# Nanobody substitutions against an Asticcacaulis GreA/GreB domain protein

The target was the transcription elongation factor GreA/GreB C-terminal domain-containing protein from Asticcacaulis.

Target sequence: MTYLNTRPGRSAPLPHILIGWDDFETLNRLADAATGDLELAAQYLRRELDRAAVVATMKLNPAVVRLGSVVSYAAGTGAQRTVQLVLPGEADISAGRISILTPVGAALIGLRAGQTITFTTAQGRQQSLEVFGVDQAPPAKA

Starting nanobody, numbered sequentially rather than by an antibody scheme: EVQLVESGGGVVQPGGSLRLSCVASRILSSIWFMAWYRQTPGNQRDWLATISRSGTASYADSVKGRFTVSRDNAKNTVYLQMNSLRPEDTALYYCRDVDGNYWGQGTLVTVSS

Co-folded model of the target and the binder:
């Protein structure tokens, strides 16, 4: 059992999230195109996009998780991890890149450090996720 | 591998300030996240603050507004400025290379009247 501020039958308010316009447009198209095994994550992502405050991309606070962000987080009682949040075609868990179309990836978008969100795992269990750090440094050229 | 050495701990009265330092043995700019934690006897280490490679700082609610993390790449050093200290801030303070999962030895902070 993870340390959650939520209890069965009552959930903590979901954190306010901010998404830049470019990501909002890209992620809506991605969620609408998702099929099969990706549908759970896409459904969750659509819900997050529906409740997000959308801002001009250039006005998005650099401490907010966006596509391409490097994020330090922990899910449940798991170890703190550093990952880069990417599109599905760019994912490579061994390289630390996770897809936005995963339960964790969809839960991360729009959060900032210190925020906690409850999400549903692929196995249907609720878990918490807490963000500890966000970086927007440009990636090194390939 | 990286070696991390914390310093700056000591005894301070409530309301006082301390600045902790963490010196890294290799180039700090190659480390994505550096973090500060603290630990009281019998408890797990608690996350306090993280500073990213680009200088973006993040804080636990318990220390927000009182603690400031910063970095000086030229000196390979990360700092934790602690203000308005309270007795509950008494702990062993650690810095951490998050991605490499390396820890320093810790520096003791005691806040007592």

All structures and binding effects below, however plausible, were computed rather than measured.

## 1. F33M, T50W and R96Q

Predicted affinity after F33M, T50W and R96Q was reduced. In the starting binder, Phe33 (CDR1) packed across the target's strands, including Val70 and Gly133 to Asp135. Thr50 (CDR2) hydrogen-bonded to the backbone of target Phe132, and Arg96 (CDR3) to target Gln80. The variant had no reliable pose, and no single substitution could be blamed.

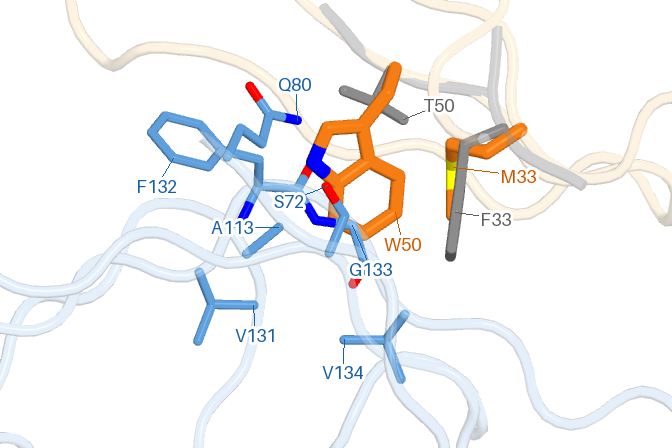
F33M and T50W overlaid on the starting pose near target Phe132 to Val134, with old side chains gray, new ones orange and target residues blue. In every panel, a dashed line is a polar contact in that particular model; a bond that most other predictions lack is treated as absent in the text.

## 2. F33A, T50H and R53N

The starting binder was modified through F33A, T50H and R53N, and its modelled affinity fell. Arg53 (CDR2) had only grazed target Asp135. Losing the binder's broadly packed Phe33 ring was a plausible cause, but the substitutions were not separated and their contacts could not be placed.

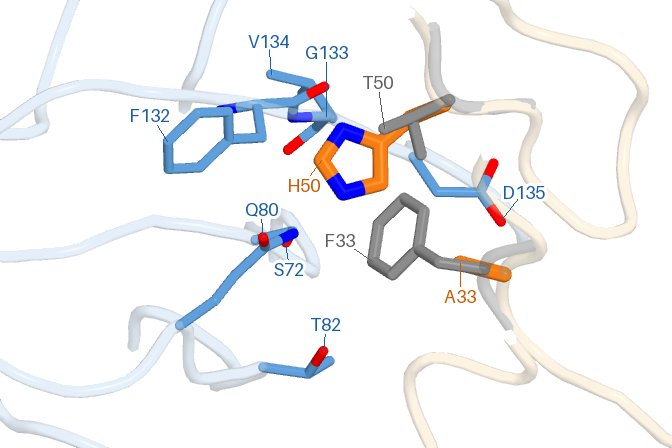
F33A and T50H overlaid on the starting pose near target Ser72 and Phe132 to Asp135.

## 3. R96V

As a result of R96V, predicted affinity was neither appreciably gained nor lost. Valine gave up the arginine's hydrogen bond to target Gln80 and made no lasting contact, suggesting that the bond contributed little. The starting design remained the current lead.

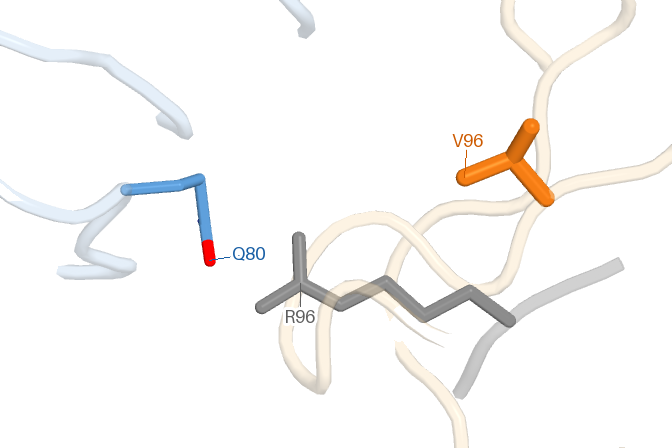
R96V beside target Gln80.

## 4. T50V

T50V was tried, and binding rose sharply in the model. Valine, similar in shape to threonine but nonpolar, exchanged the hydrogen bond to target Phe132 for packing on Gly133, whose lack of a side chain may leave room for close approach. Binder Thr56 gained contact with target Pro62. However, binder Phe33 left target Val71 and Thr82, and framework Tyr37 lost its bond to target Gln80, so the contacts did not fully explain the gain. This design became the current lead.

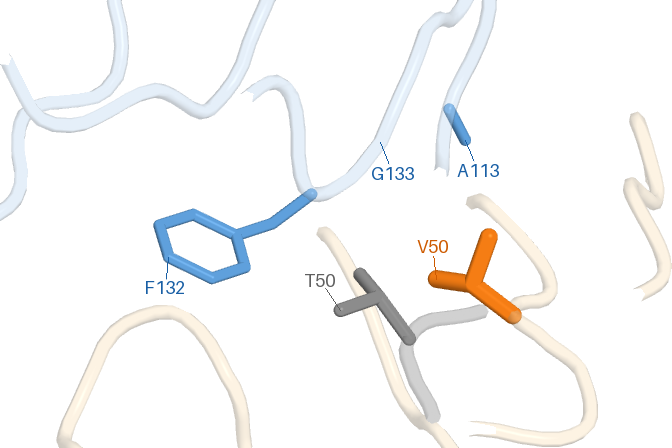
T50V beside target Ala113, Phe132 and Gly133.

## 5. V98G

V98G made the binder's predicted binding much worse. Glycine kept this CDR3 position's backbone hydrogen bond to target Gln80 but lost valine's packing on Phe132. The nonpolar side chain therefore appeared to matter, although added loop flexibility may also have contributed.

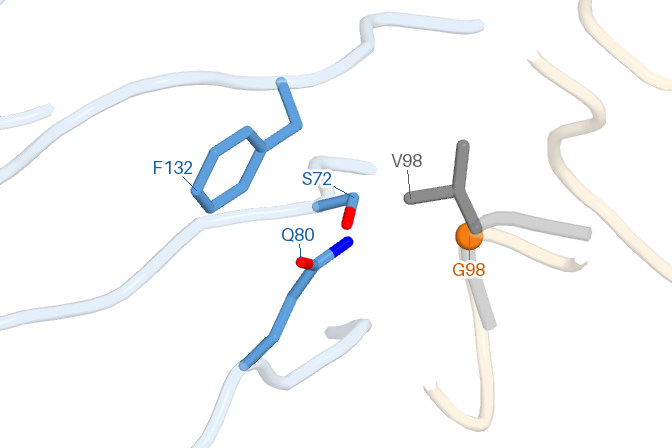
V98G near target Ser72, Gln80 and Phe132.

## 6. F33Y

Were the current lead to take on F33Y, the expected result would be a large loss of binding. Phenylalanine had packed on target Val70, Ser72 and Gly133 to Asp135, whereas tyrosine gave no dependable pose. The added hydroxyl may have been hard to accommodate against this closely fitted surface.

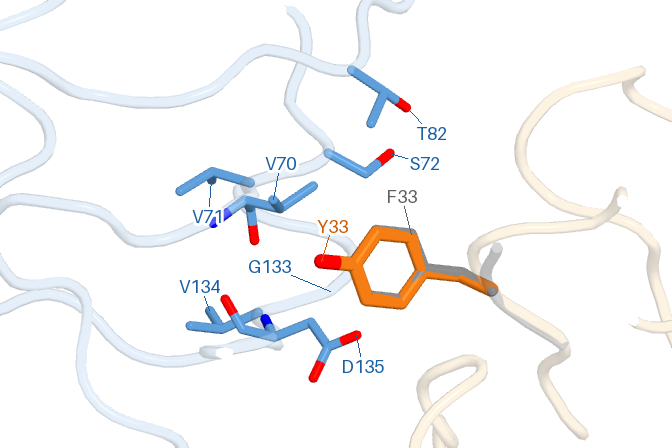
F33Y overlaid on the lead's pose near target Val70, Ser72 and Val134.

## 7. F33Y, T56L and D99E

Computed affinity after F33Y, T56L and D99E was greatly reduced. Binder Thr56 (CDR2) had packed on target Pro62 and Ala63, and binder Asp99 (CDR3) had hydrogen-bonded to target Thr82. The variant's position was uncertain. Because F33Y alone had been similarly damaging, the result said little about the other two.

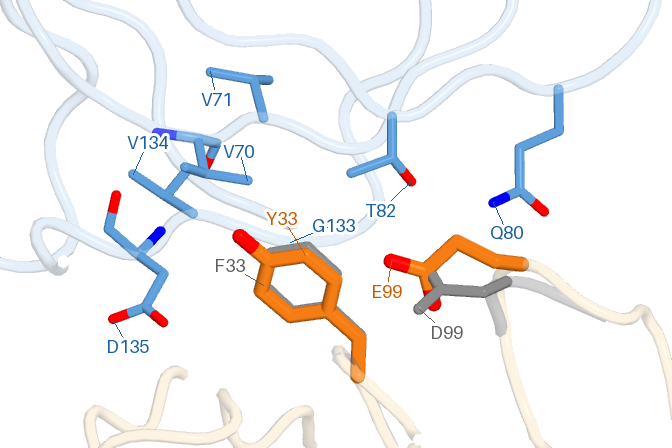
F33Y and D99E overlaid on the lead's pose near target Val70, Thr82 and Val134.

## 8. D99K

With D99K, the binder's predicted affinity fell steeply. A short carboxylate that hydrogen-bonded to target Thr82 became a long, positive side chain, and no convincing complex emerged. The position probably favored a compact hydrogen-bond acceptor.

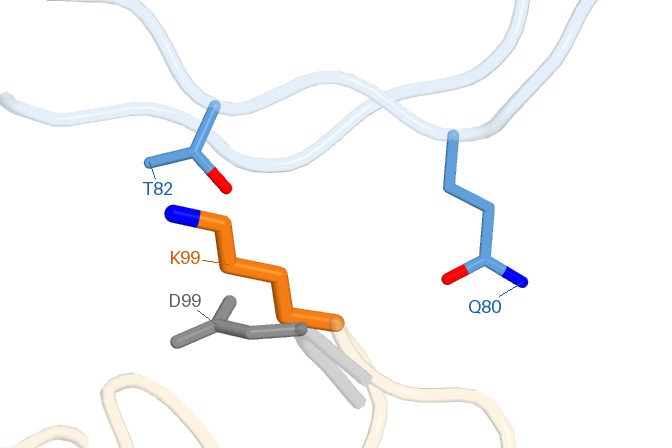
D99K near target Gln80 and Thr82.

## 9. S52Y, S54L and R96N

As a result of S52Y, S54L and R96N, much predicted affinity was lost. Both CDR2 serines had hydrogen-bonded to target Asp135, whose carboxylate suits small hydroxyl donors. Bulky replacements plausibly disrupted this arrangement, and the binder's Arg96 had already seemed dispensable. With no settled pose or separate variants, that reading remained tentative.

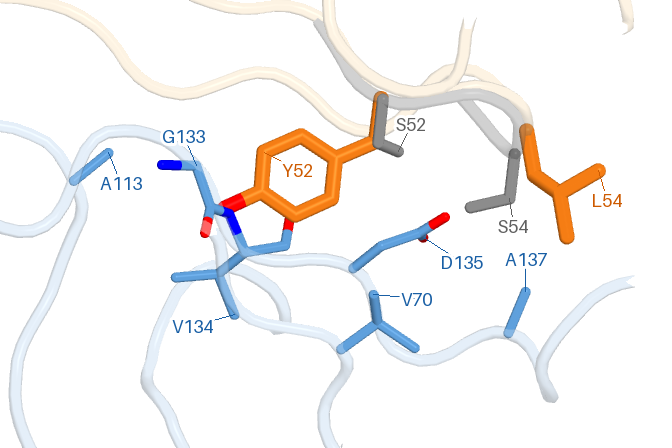
S52Y and S54L overlaid on the lead's pose near target Val134, Asp135 and Ala137.

## 10. S58T

S58T was tried, and modelled binding held about steady. The CDR2 serine had brushed target Ala63 and Ala113, while threonine, with its extra methyl group, packed on Ala113. This small contact brought no evident benefit and was not carried forward.

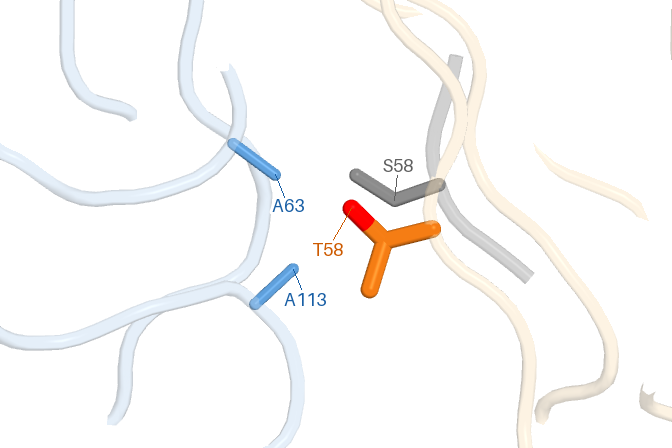
S58T beside target Ala63 and Ala113.

## 11. W32R, A57T and V98T

Together, W32R, A57T and V98T made the binder bind less well in the prediction. Trp32 (CDR1) had packed on target Val70, Asp135 and Pro139 and hydrogen-bonded to Asp135. Arginine kept the Val70 contact and formed a salt bridge with Asp135. Binder position 57 (CDR2) still only skimmed target Ala63, while binder Thr98 lost the Phe132 packing and the backbone bond to Gln80. The salt bridge apparently did not offset the combined losses.

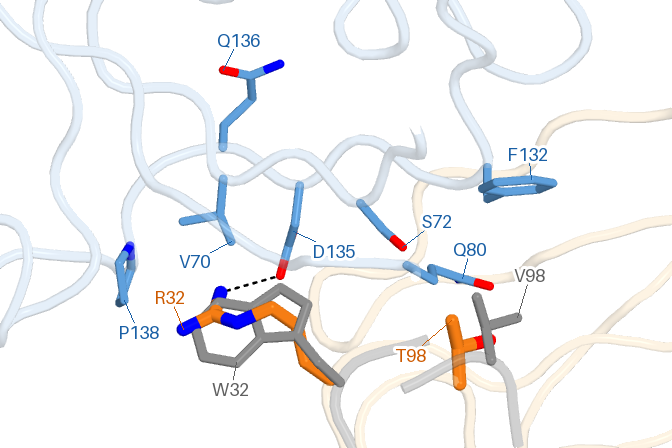
W32R and V98T near target Val70, Gln80, Phe132 and Asp135.

## 12. T56I

On taking on T56I, the binder would be expected to bind better. Isoleucine preserved threonine's packing on the target loop residues Pro62 and Ala63 and also reached Asp135 and Gln136. The larger nonpolar side chain probably filled the space between these two segments more completely. This design became the current lead.

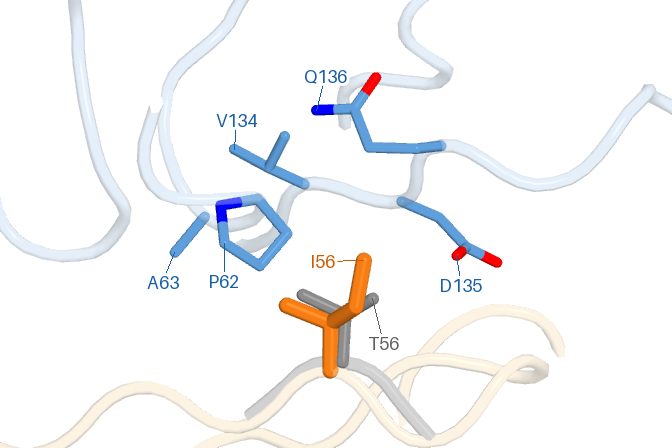
T56I among target Pro62, Ala63, Asp135 and Gln136.

## 13. S54D

Predicted affinity after S54D was sharply reduced. Binder Ser54 had hydrogen-bonded to target Asp135 through both backbone and side chain. Aspartate gave no credible pose, probably because it replaced a donor with a negative charge facing another carboxylate.

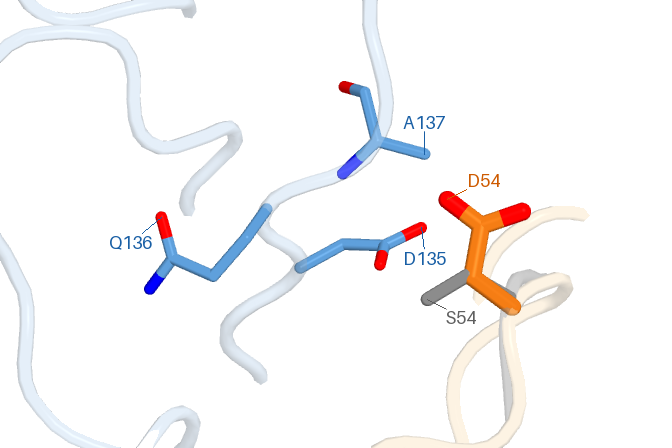
S54D overlaid on the lead's pose near target Asp135 to Ala137.

## 14. F33Y, S52D and I56Y

The current lead was altered through F33Y, S52D and I56Y, and its computed affinity fell markedly. The binder could not be placed with confidence. Its Asp52 might repel target Asp135, the serine's former partner, and its Tyr56 might crowd target Pro62 and Ala63. F33Y could, however, have accounted for the loss alone.

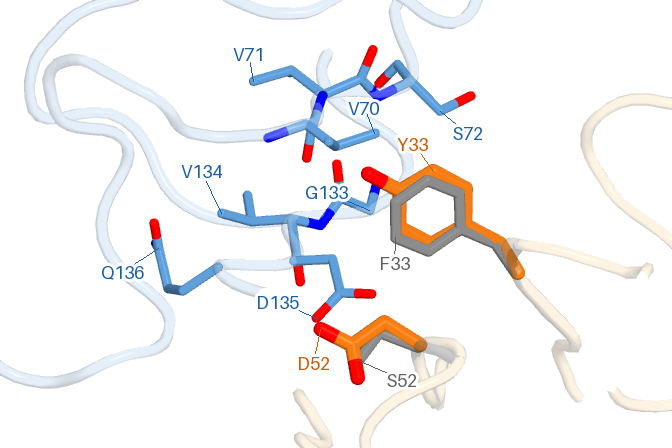
F33Y and S52D overlaid on the lead's pose near target Val70, Val134 and Asp135.

## 15. V98L

V98L brought no real gain or loss in predicted affinity. Leucine kept the packing on target Phe132 but not the backbone bond to Gln80. Binder Phe33 regained target Val71 and Thr82, while binder Asp99 lost its bond to Thr82. These changes may have balanced, and the current lead was retained.

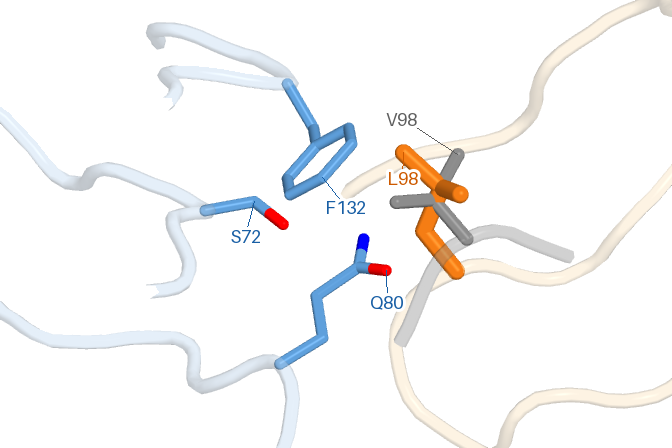
V98L near target Ser72, Gln80 and Phe132.

## 16. F33W

F33W was tried, and binding dropped in the model. Tryptophan added contacts with target Val71 and Thr82 and a hydrogen bond to the Val134 backbone, but left Asp135. Binder Trp32 gained a bond to target Asp135 and lost Thr82, binder Val50 lost target Gly133, and binder Ser54 lost its backbone bond to Asp135. The larger ring seemed to make its new contacts at its neighbors' expense.

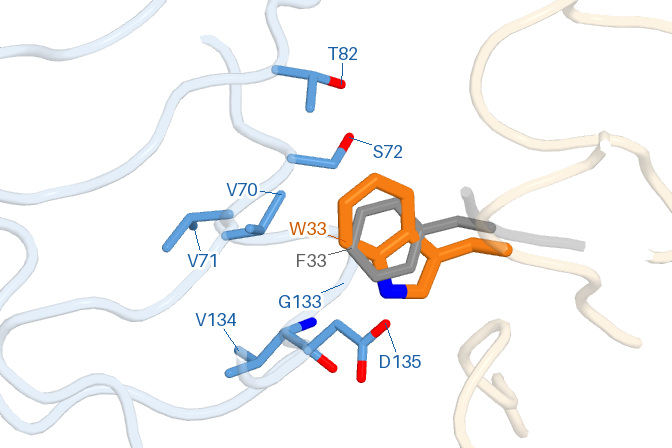
F33W against target Val70 to Ser72 and Gly133 to Asp135.

## 17. V50T, A57P and V98L

V50T, A57P and V98L jointly made the binder a better one in predicted affinity. The restored Thr50 hydrogen-bonded to the backbone of target Phe132 and packed on both Phe132 and Gly133. Binder Pro57, like alanine, made no persistent contact, though it may have stiffened CDR2. Binder Leu98 packed on target Gln80, replacing valine's backbone bond and Phe132 contact.

Elsewhere, framework Trp47 picked up target Phe132, binder Phe33 regained target Val71 and Thr82, and binder Arg96 lost its bond to Gln80. V98L alone had been neutral and valine had earlier outperformed threonine at position 50, so no one substitution could be credited. This design became the current lead.

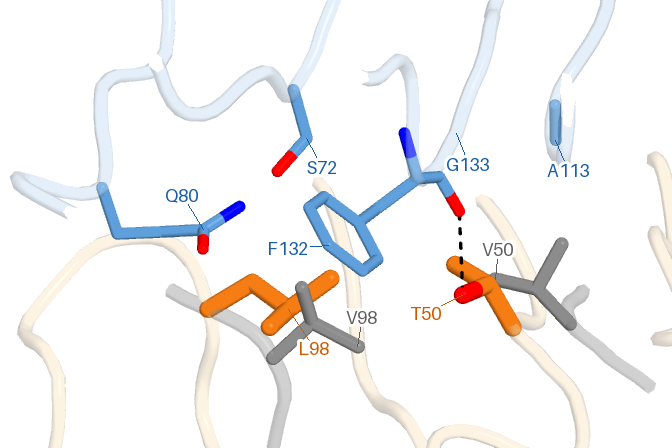
V50T and V98L near target Gln80, Phe132 and Gly133.

## 18. D99Y

Were the binder to adopt D99Y, the predicted result would be weaker binding. Tyrosine packed on target Thr82 instead of hydrogen-bonding to it. Binder Arg53 also lost its backbone bond to target Asp135, and binder Leu98 its contact with target Gln80. As with lysine, a larger residue appeared to be a poor replacement for aspartate.

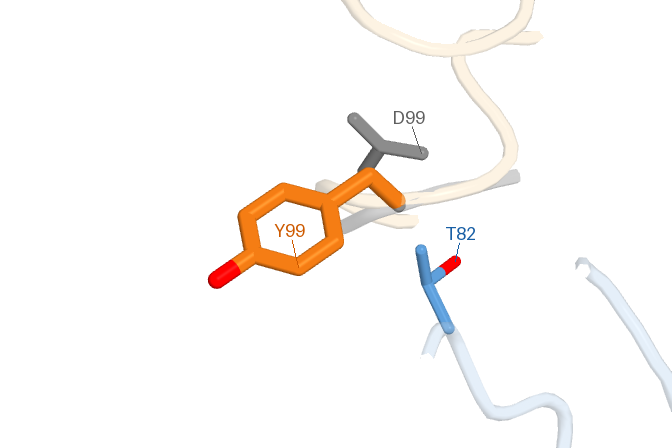
D99Y beside target Thr82.

## Best design and the target's preferences

Design 17 was the best overall, with a confidently modelled interface and much better predicted binding than the start. Because position 50 had reverted, its net substitutions were T56I, A57P and V98L.

Final sequence: EVQLVESGGGVVQPGGSLRLSCVASRILSSIWFMAWYRQTPGNQRDWLATISRSGIPSYADSVKGRFTVSRDNAKNTVYLQMNSLRPEDTALYYCRDLDGNYWGQGTLVTVSS

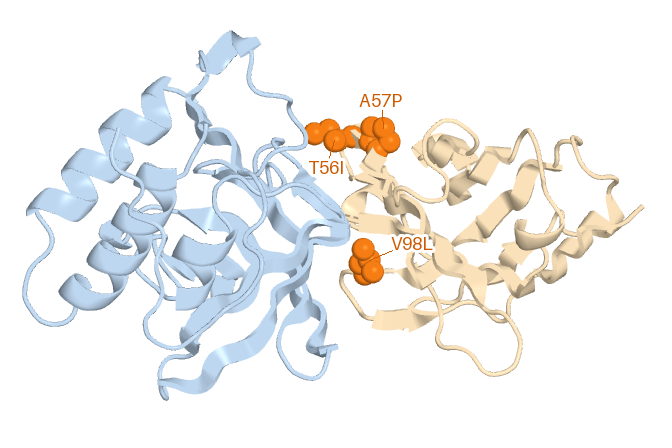
The final complex, with the target pale blue, the binder pale orange and side chains that differ from the start as orange spheres.

The predictions favored a binder centered on the target strands bearing Val70 and Phe132 to Asp135. Binder Phe33 covered this surface, flanked by Trp32 and framework Trp47. Small hydroxyl donors at binder positions 52 and 54 engaged target Asp135, and Ile56 supplied nonpolar bulk against target Pro62 and Ala63. Binder position 50 suited valine or threonine, apparently depending on the other substitutions present. In CDR3, the predictions favored valine or leucine at 98, near target Gln80 and Phe132, and aspartate at 99 to bond with target Thr82. Binder positions 58 and 96 tolerated the single changes tried.

The predictions argued against tyrosine or tryptophan at binder position 33, negative charge at 54, glycine at 98, and lysine or tyrosine at 99. Bulky residues at 50, 52 and 54 were also disfavored, though they were tested only in combinations.